# Side-chain swaps in a minibinder against a TerB family protein

The starting design was a 77-residue, three-helix minibinder lying against a mostly helical surface of a tellurite resistance TerB family protein from the Vibrio harveyi group.

Target, possibly one domain of the protein: AKADGHVDQHEMARIEQALTEMGADDHVRQLVHQELHKPLDPAEIARLATSPQQASEIYLASLIVADEQNFMEKAYLQELAKQLNLSPEVTYQLEAQLQ

Starting design: SSSREIRRLLRALKALRDARGEDRQEALRDFAEEAREFVREARRNPDDPRERAFFRFILAAALARLVAILDEEERAQ

The two are predicted to dock like this:
């Protein structure tokens, strides 16, 4: 499902319900829908960061979402940290925050 | 402005990820509240396309994790 870049119809309906409960308008809904259909590409995600603070926030969010037992997500996070120019010291500190 | 809201959303998401049993309902309500505040903040000042893309990514990542958690609950029933 997520590994092939597709969010199925059931998952999409639950996301739409959550967006409604959050008070999102159509503009926000379209933006989220676009993001959920994007393939996982760490270089593309890393380009969203315009500051070291944003780079850390992107990595932290990705780390929280990741399934620890999924080998492919570990490789994704390693490549993301590289593309974000996060040093091993910084990634260690961010990972420690989530113990 | 936005860093504080992002940190609260991510802390609520972590709490939801870690919550078990009856604690999960409270964690879900807390996450929903933080997400509502995040959406309000995003609507208030969305002039920079890079900033909008950044907010979009954070929100989408949080929602993807929410769906994964809800799928776990559904399978457990």
């Amino acid at each position: 499902a997520k590994a092939d870049g597709h969010v199925d119809q059931h998952e999409m309906a639950r996301i739409e319900q959550a967006l409604t409960e959050m008070g999102a308008d159509d503009h926000v809904r379209q933006l989220v829908h676009q993001e959920l259909h994007k393939p996982l590409d760490p270089a593309e995600i890393a380009r969203l960061a315009t500051s070291p603070q944003q780079a850390s926030e992107i990595y932290l969010a990705s780390l929280i979402v990741a399934d620890e037992q999924n080998f492919m997500e570990k490789a994704y996070l390693q490549e993301l940290a590289k593309q974000l120019n996060l040093s091993p010291e910084v990634t260690y500190q961010l990972e420690a925050q989530l113990q | 402005s936005s860093s504080r809201e992002i940190r609260r959303l991510l802390r609520a998401l972590k709490a939801l990820r870690d919550a078990r049993g009856e604690d999960r309902q409270e964690a879900l309500r807390d996450f929903a509240e933080e997400a509502r505040e995040f959406v309000r903040e995003a609507r208030r000042n969305p002039d920079d396309p890079r900033e909008r893309a950044f907010f979009r990514f954070i929100l989408a990542a949080a929602l993807a994790r929410l769906v994964a958690i809800l799928d776990e609950e559904e399978r457990a029933q």

Binder helix 1 rested on target Glu57, Leu60, Ala61 and Ile64, while helix 2 met target Met22 and Asp25. Helix 3 made most of the contacts, running from target Leu48 and Ile58, past Leu31, Val32 and Glu35, to Glu11 and Arg14.

All structures and binding outcomes here are predictions from modeled interfaces, with nothing measured. Each mutant was built on and compared with the baseline, meaning the best design up to that point.

## K14Y and F57Y

The K14Y/F57Y mutant ranked worse than the starting design. Binder Lys14 had touched target Leu98, and binder Phe57 had nestled among target Glu35, Ile45, Leu48 and Ile58. A tyrosine hydroxyl may be awkward in that largely nonpolar pocket, but the mutant could not be placed reliably, and either swap could have been responsible.

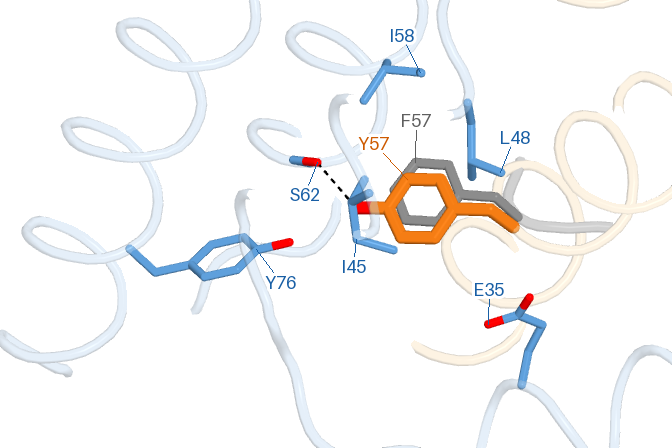
F57Y near target Glu35, Ile45, Leu48 and Ile58, with the old side chain gray, the new one orange and target residues blue. Dashes in these pictures mark polar contacts in a single prediction; the description keeps to bonds found in a majority of the models.

## K14R and R50L

Pairing K14R with R50L also ranked worse. Binder Arg50 had hydrogen-bonded to the backbone of target Arg47, which a leucine side chain cannot do, while position 14 kept its charge. The predicted binding mode was uncertain, so that bond is only a possible explanation.

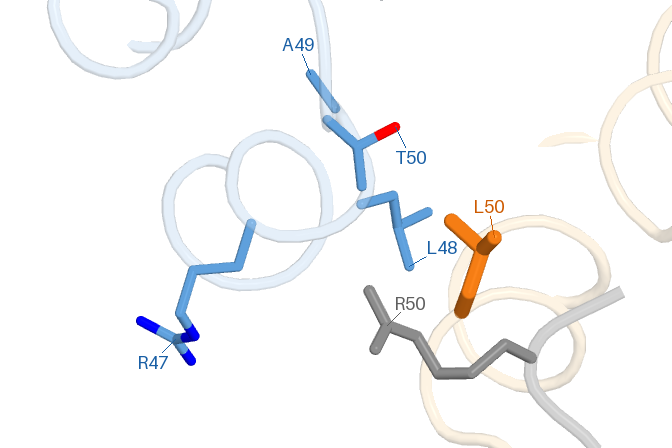
R50L beside target Arg47, Leu48 and Thr50.

## S3H, R43E and L63R

With S3H, R43E and L63R, the design ranked worse. No dependable arrangement emerged, but the old contacts suggest some problems. Binder Ser3 had hydrogen-bonded to target Glu57. R43E put an acid where arginine had paired with target Asp25, and L63R brought a charge to the greasy patch of target Leu19, Met22 and Val32.

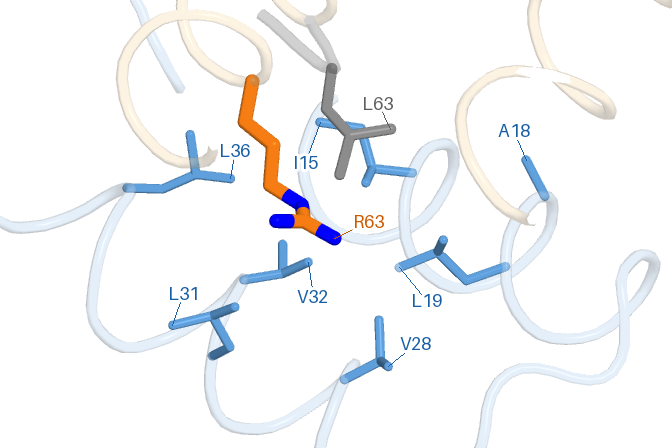
L63R among target Ile15, Leu19, Val32 and Leu36.

## R56T

R56T alone ranked far better and became the baseline. Binder Arg56, in helix 3, had leaned on target Leu31 and formed a salt bridge with Glu35, but it also sat near the positive target Lys38. Threonine fitted against target Leu31 and Val32, while binder Leu63 lost contact with that valine.

A short, branched side chain probably suited this nonpolar surface better and relieved the charge repulsion. A salt bridge can be worth giving up when the rest of the side chain fits its surroundings poorly.

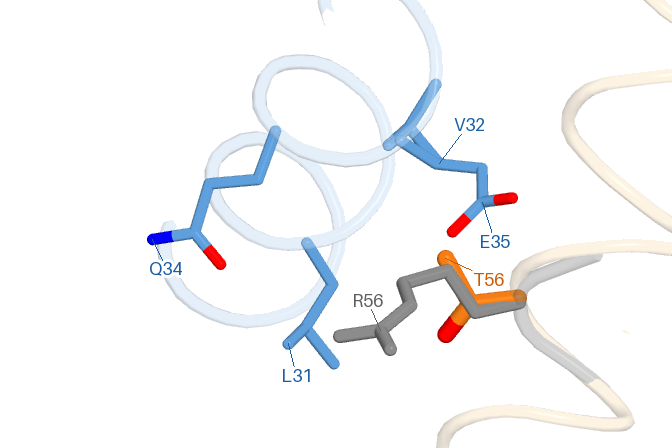
R56T against target Leu31, Val32 and Glu35.

## L10K and L70F

The combination of L10K and L70F ranked far worse. Binder Leu10 had covered target Ala61 and Ile64, and binder Leu70 had lain along target Arg14. Burying a lysine on a hydrophobic surface is usually costly, making L10K a plausible cause, though the modeled complex was too uncertain to check and the phenylalanine may have contributed.

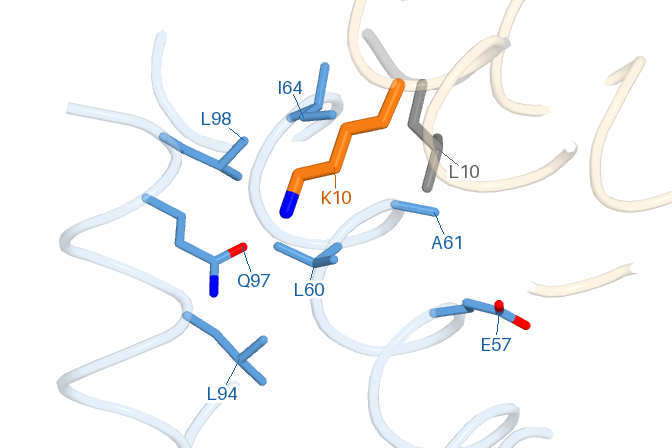
L10K, laid onto the earlier design's pose, near target Leu60, Ala61 and Ile64.

## R43V and I58T

R43V with I58T ranked far worse too. Valine could not keep binder Arg43's salt bridge to target Asp25. Binder Ile58 had only grazed target Glu57, Ile58 and Ala61, but threonine is more polar and less favorable in a helix, so it may have unsettled the binder itself. Without a trustworthy placement, the cause stayed open.

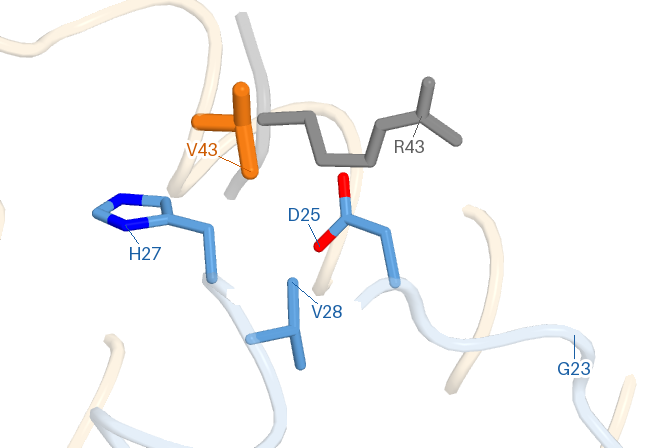
R43V near target Gly23, Asp25 and Val28.

## S3N and L10V

The S3N/L10V mutant ranked about the same, leaving the baseline in place. Binder Ser3 had hydrogen-bonded to target Gln53 and Glu57, whereas asparagine held only Glu57, through a backbone bond. Binder Val10 kept target Ile64 and traded Ala61 for Leu98.

Binder Ile6 picked up target Leu60 and Ala61, while a few contacts elsewhere lapsed. Helix 1 apparently could accommodate a smaller residue at position 10 that was still hydrophobic.

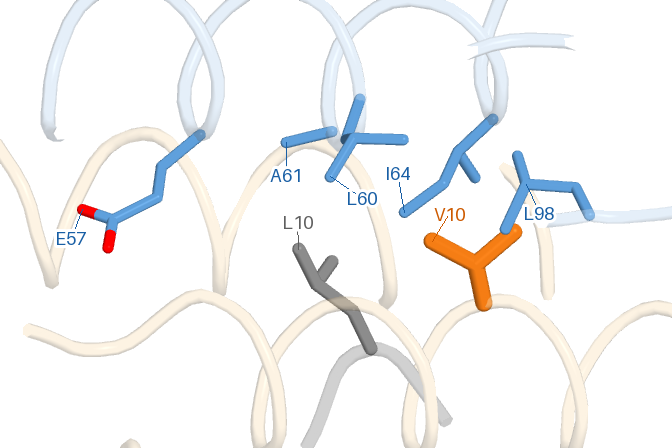
L10V facing target Ala61, Ile64 and Leu98.

## A61L and A68R

Together, A61L and A68R ranked far better, and both were carried forward. Binder Ala61 had scarcely reached target Val65, but leucine settled against both that valine and target Ala61. Binder position 68 went from no steady contact to a glancing one with target Glu11, and binder Phe57 lost target Ile58.

Filling a hydrophobic gap is the likelier explanation, although arginine near an acid may have helped and neither swap was tried alone.

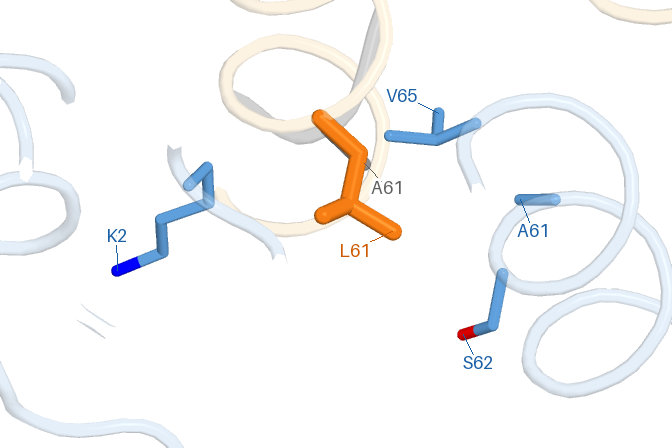
A61L beside target Ala61 and Val65.

## S3T and D71R

S3T plus D71R ranked worse. Binder Thr3 kept the hydrogen bond to target Glu57 but dropped the one to Gln53. Binder Asp71 had bonded to target His10 and formed a salt bridge with Arg14, despite lying near the negative Glu11. Arginine bridged to target Glu11 instead, relieving a repulsion but giving up the old partners. The contacts do not show which swap cost more.

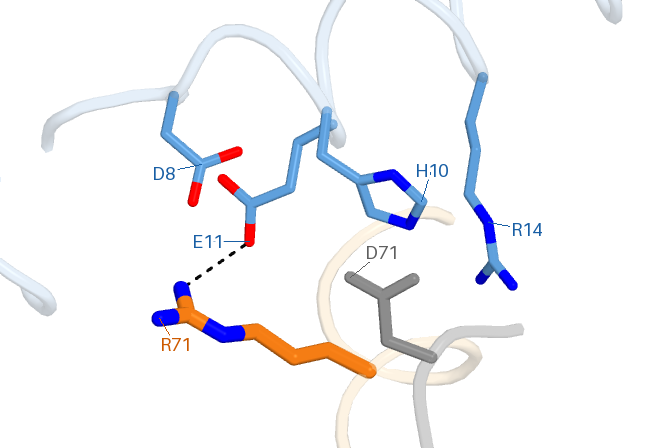
D71R near target His10, Glu11 and Arg14.

## L70D

On its own, L70D ranked worse. Binder Leu70 had rested against target Arg14, which the aspartate only brushed, forming no salt bridge. Farther away, binder Phe54 lost contact with target Glu57. Arginine has a long nonpolar stem, and covering it here seems to have been worth more than offering an opposite charge.

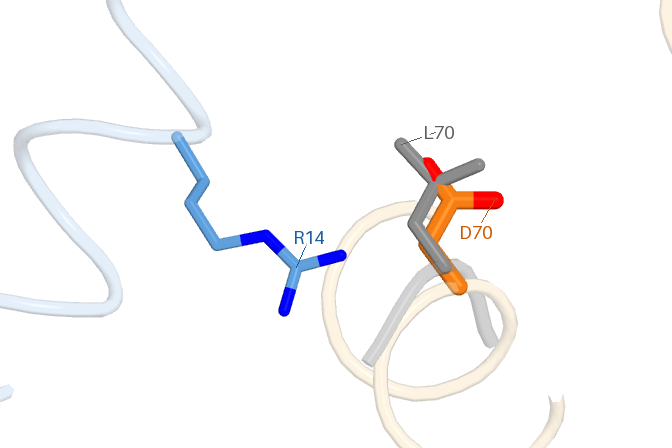
L70D next to target Arg14.

## R17K, F57H and R65E

A mutant carrying R17K, F57H and R65E ranked better and took over as the baseline. Binder Lys17 kept arginine's contact with target Ile64 and added hydrogen bonds to the backbone of target Ile64 and Ala66. Binder His57 stayed against target Ile45 and Leu48, as phenylalanine had, and also hydrogen-bonded to Glu35. Binder position 65 touched target Val65 with either charge.

Elsewhere, binder Arg50 gained target Leu48, and binder Arg36 lost its bond to the backbone of target Glu21. Adding polar contacts while preserving packing may explain the gain, but the credit belongs to the set.

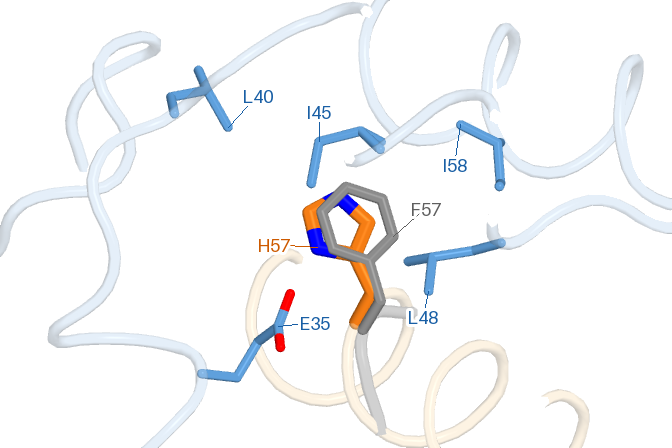
F57H among target Glu35, Ile45 and Leu48.

## V39D, L59I and A64F

Combining V39D, L59I and A64F gave a design that ranked worse. Binder Val39 had covered target Met22 and Ala24, whereas aspartate hardly reached the methionine. Binder position 59 shifted from target Val32 to Met22. Binder Ala64 had skimmed target Val7, Ile15 and Leu36, and phenylalanine met Val65 instead.

Binder Arg68 gained a bond to the backbone of target Val65, but binder Leu61 lost that valine, and binder Arg50 and Leu63 lost packing too. The new contacts seem to have displaced useful ones.

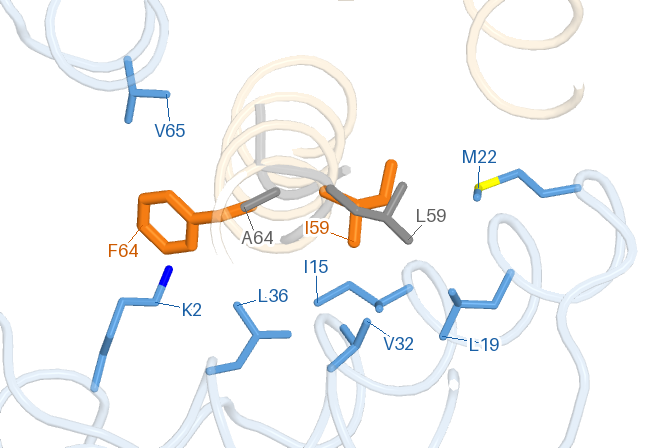
A64F and L59I with target Met22, Val32, Leu36 and Val65.

## S3N, L13S and A64Y

The S3N/L13S/A64Y mutant ranked far worse. Binder Tyr64 touched target Lys2, Val7, Glu11, Ile15 and Val65, and hydrogen-bonded to Glu11. However, binder Ser13 kept little of leucine's contact with target Ile64, binder Asn3 had no steady partner, and binder Glu51 lost its bond to target Gln54.

Since S3N had been tolerated alongside L10V, suspicion falls more on uncovering the isoleucine or crowding position 64. A long list of contacts for one residue did not make a better interface.

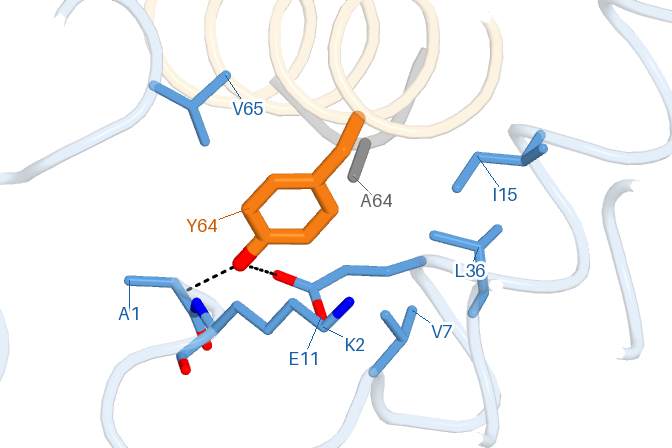
A64Y among target Lys2, Val7, Glu11, Ile15 and Val65.

## L10K and E65R

L10K with E65R ranked far worse. Binder Leu10 had been lying on target Leu60, Ala61 and Ile64, and binder Glu65 on target Val65. The mutant had no convincing binding mode. Because earlier baselines had carried Arg65, and both L10K mutants fell sharply, a charge on that hydrophobic patch is the stronger suspect.

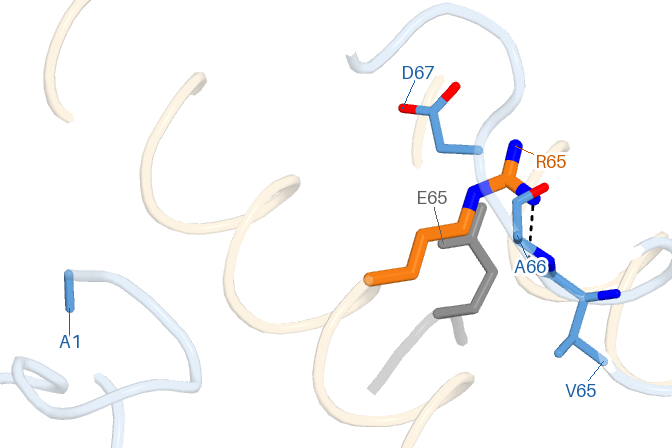
E65R near target Val65, Ala66 and Asp67.

## R11F and A42L

The R11F/A42L pair ranked better and joined the baseline. Binder Arg11, in helix 1, had lacked a steady partner, while phenylalanine lay against target Leu60 and Gln97. In helix 2, leucine turned binder Ala42's faint contact with target Val28 into proper packing.

Binder Arg7 also gained a hydrogen bond to target Gln97, though binder Leu10 lost target Ile64 and binder Glu51 lost its bond to target Gln54. Both swaps extended hydrophobic coverage from underused positions, so either or both may have helped.

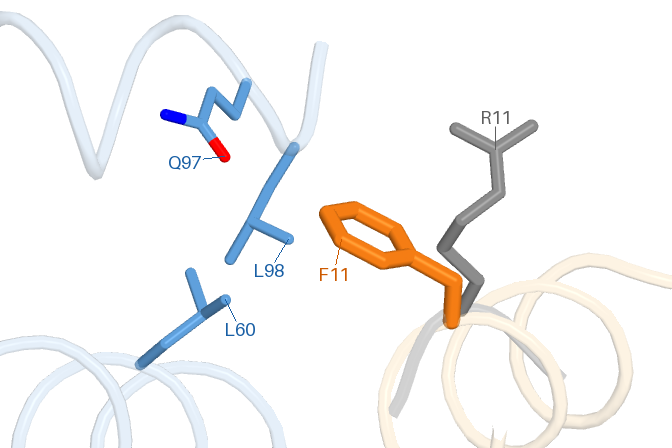
R11F beside target Leu60, Gln97 and Leu98.

## R50S and D71R

R50S and D71R together ranked about level with the baseline and were not kept. Serine gave up most of binder Arg50's contact with target Leu48 and Thr50. Binder Arg71 again abandoned target His10 and Arg14, this time bridging to both Asp8 and Glu11. This mixed-charge patch appears to offer partners for either charge, though neither D71R mutant came out ahead.

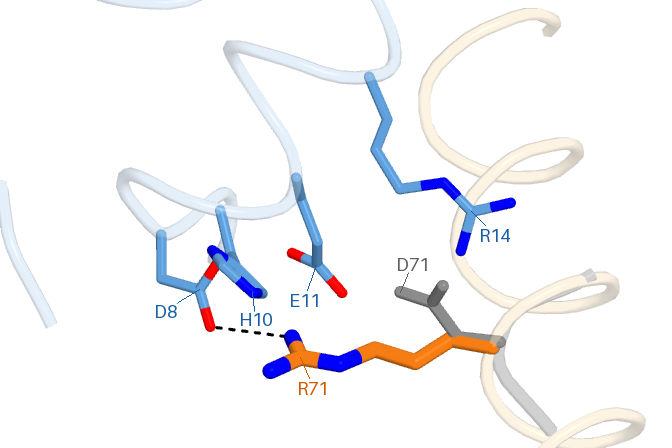
D71R with target Asp8, His10, Glu11 and Arg14.

## A32F and R43M

With A32F and R43M, the design ranked about the same, so the baseline stood. Binder Phe32 reached target Ala18, Glu21 and Met22, where alanine had made no steady contact. Binder Met43 gave up arginine's salt bridge to target Asp25 and its bond to the Gly23 backbone, but lay along target Ala24, Asp25 and Val28. Binder Leu63 regained target Val32. Added packing may have offset the lost polar bonds.

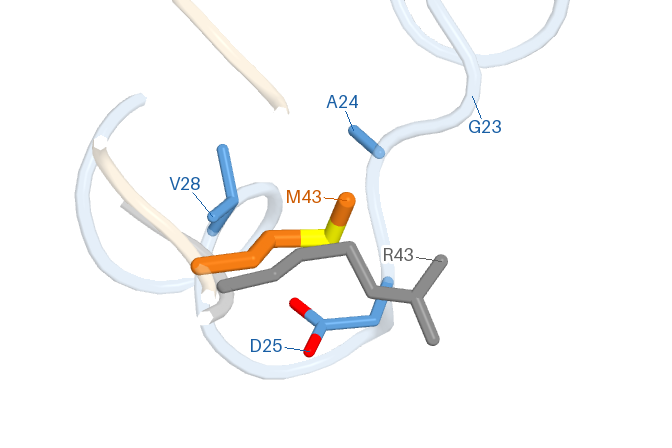
R43M along target Gly23, Ala24, Asp25 and Val28.

## The best design and what the target wants

The best design carried R11F, R17K, A42L, R56T, F57H, A61L, R65E and A68R. It ranked far better than the start, with a confidently predicted interface.

Final design: SSSREIRRLLFALKALKDARGEDRQEALRDFAEEAREFVRELRRNPDDPRERAFFTHILALALAELVRILDEEERAQ

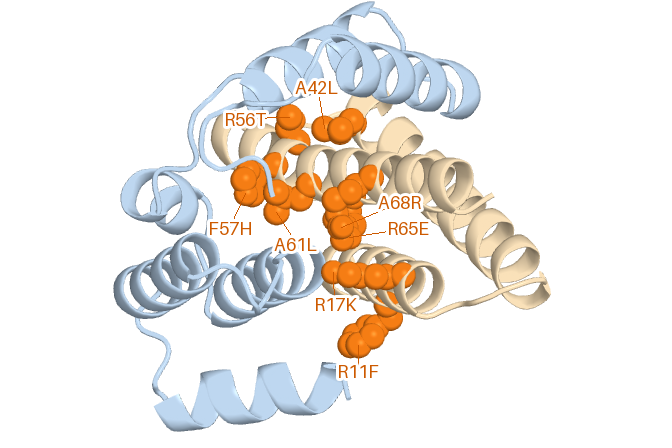
The final complex, with the target pale blue, the binder pale orange and the side chains that differ from the start as orange spheres.

The predictions favor broad hydrophobic coverage. That came from binder Leu10, Phe11, Leu13 and Leu61 over target Leu60, Ala61, Ile64 and Val65, and from binder Val39, Leu42, Leu59 and Leu63 over target Leu19, Met22, Val28 and Val32. Binder position 56 preferred compact threonine to arginine beside target Leu31 and Val32, the clearest gain from a single swap. At binder position 70, leucine beat aspartate against target Arg14.

They also favor polar groups that keep packing while finding a partner, such as binder His57 at target Glu35, Lys17 at the backbone of target Ile64, and Arg43 at target Asp25. Binder Asp71 and Glu74 supplied acids for target Arg14, although the charges at 43 and 71 were replaceable in some combinations.

The things to avoid appear to be charges at binder positions 10, 39 and 63, a small polar residue at 13, and large aromatics at 64. Those cautions come from mutants with several swaps, so they remain inferences.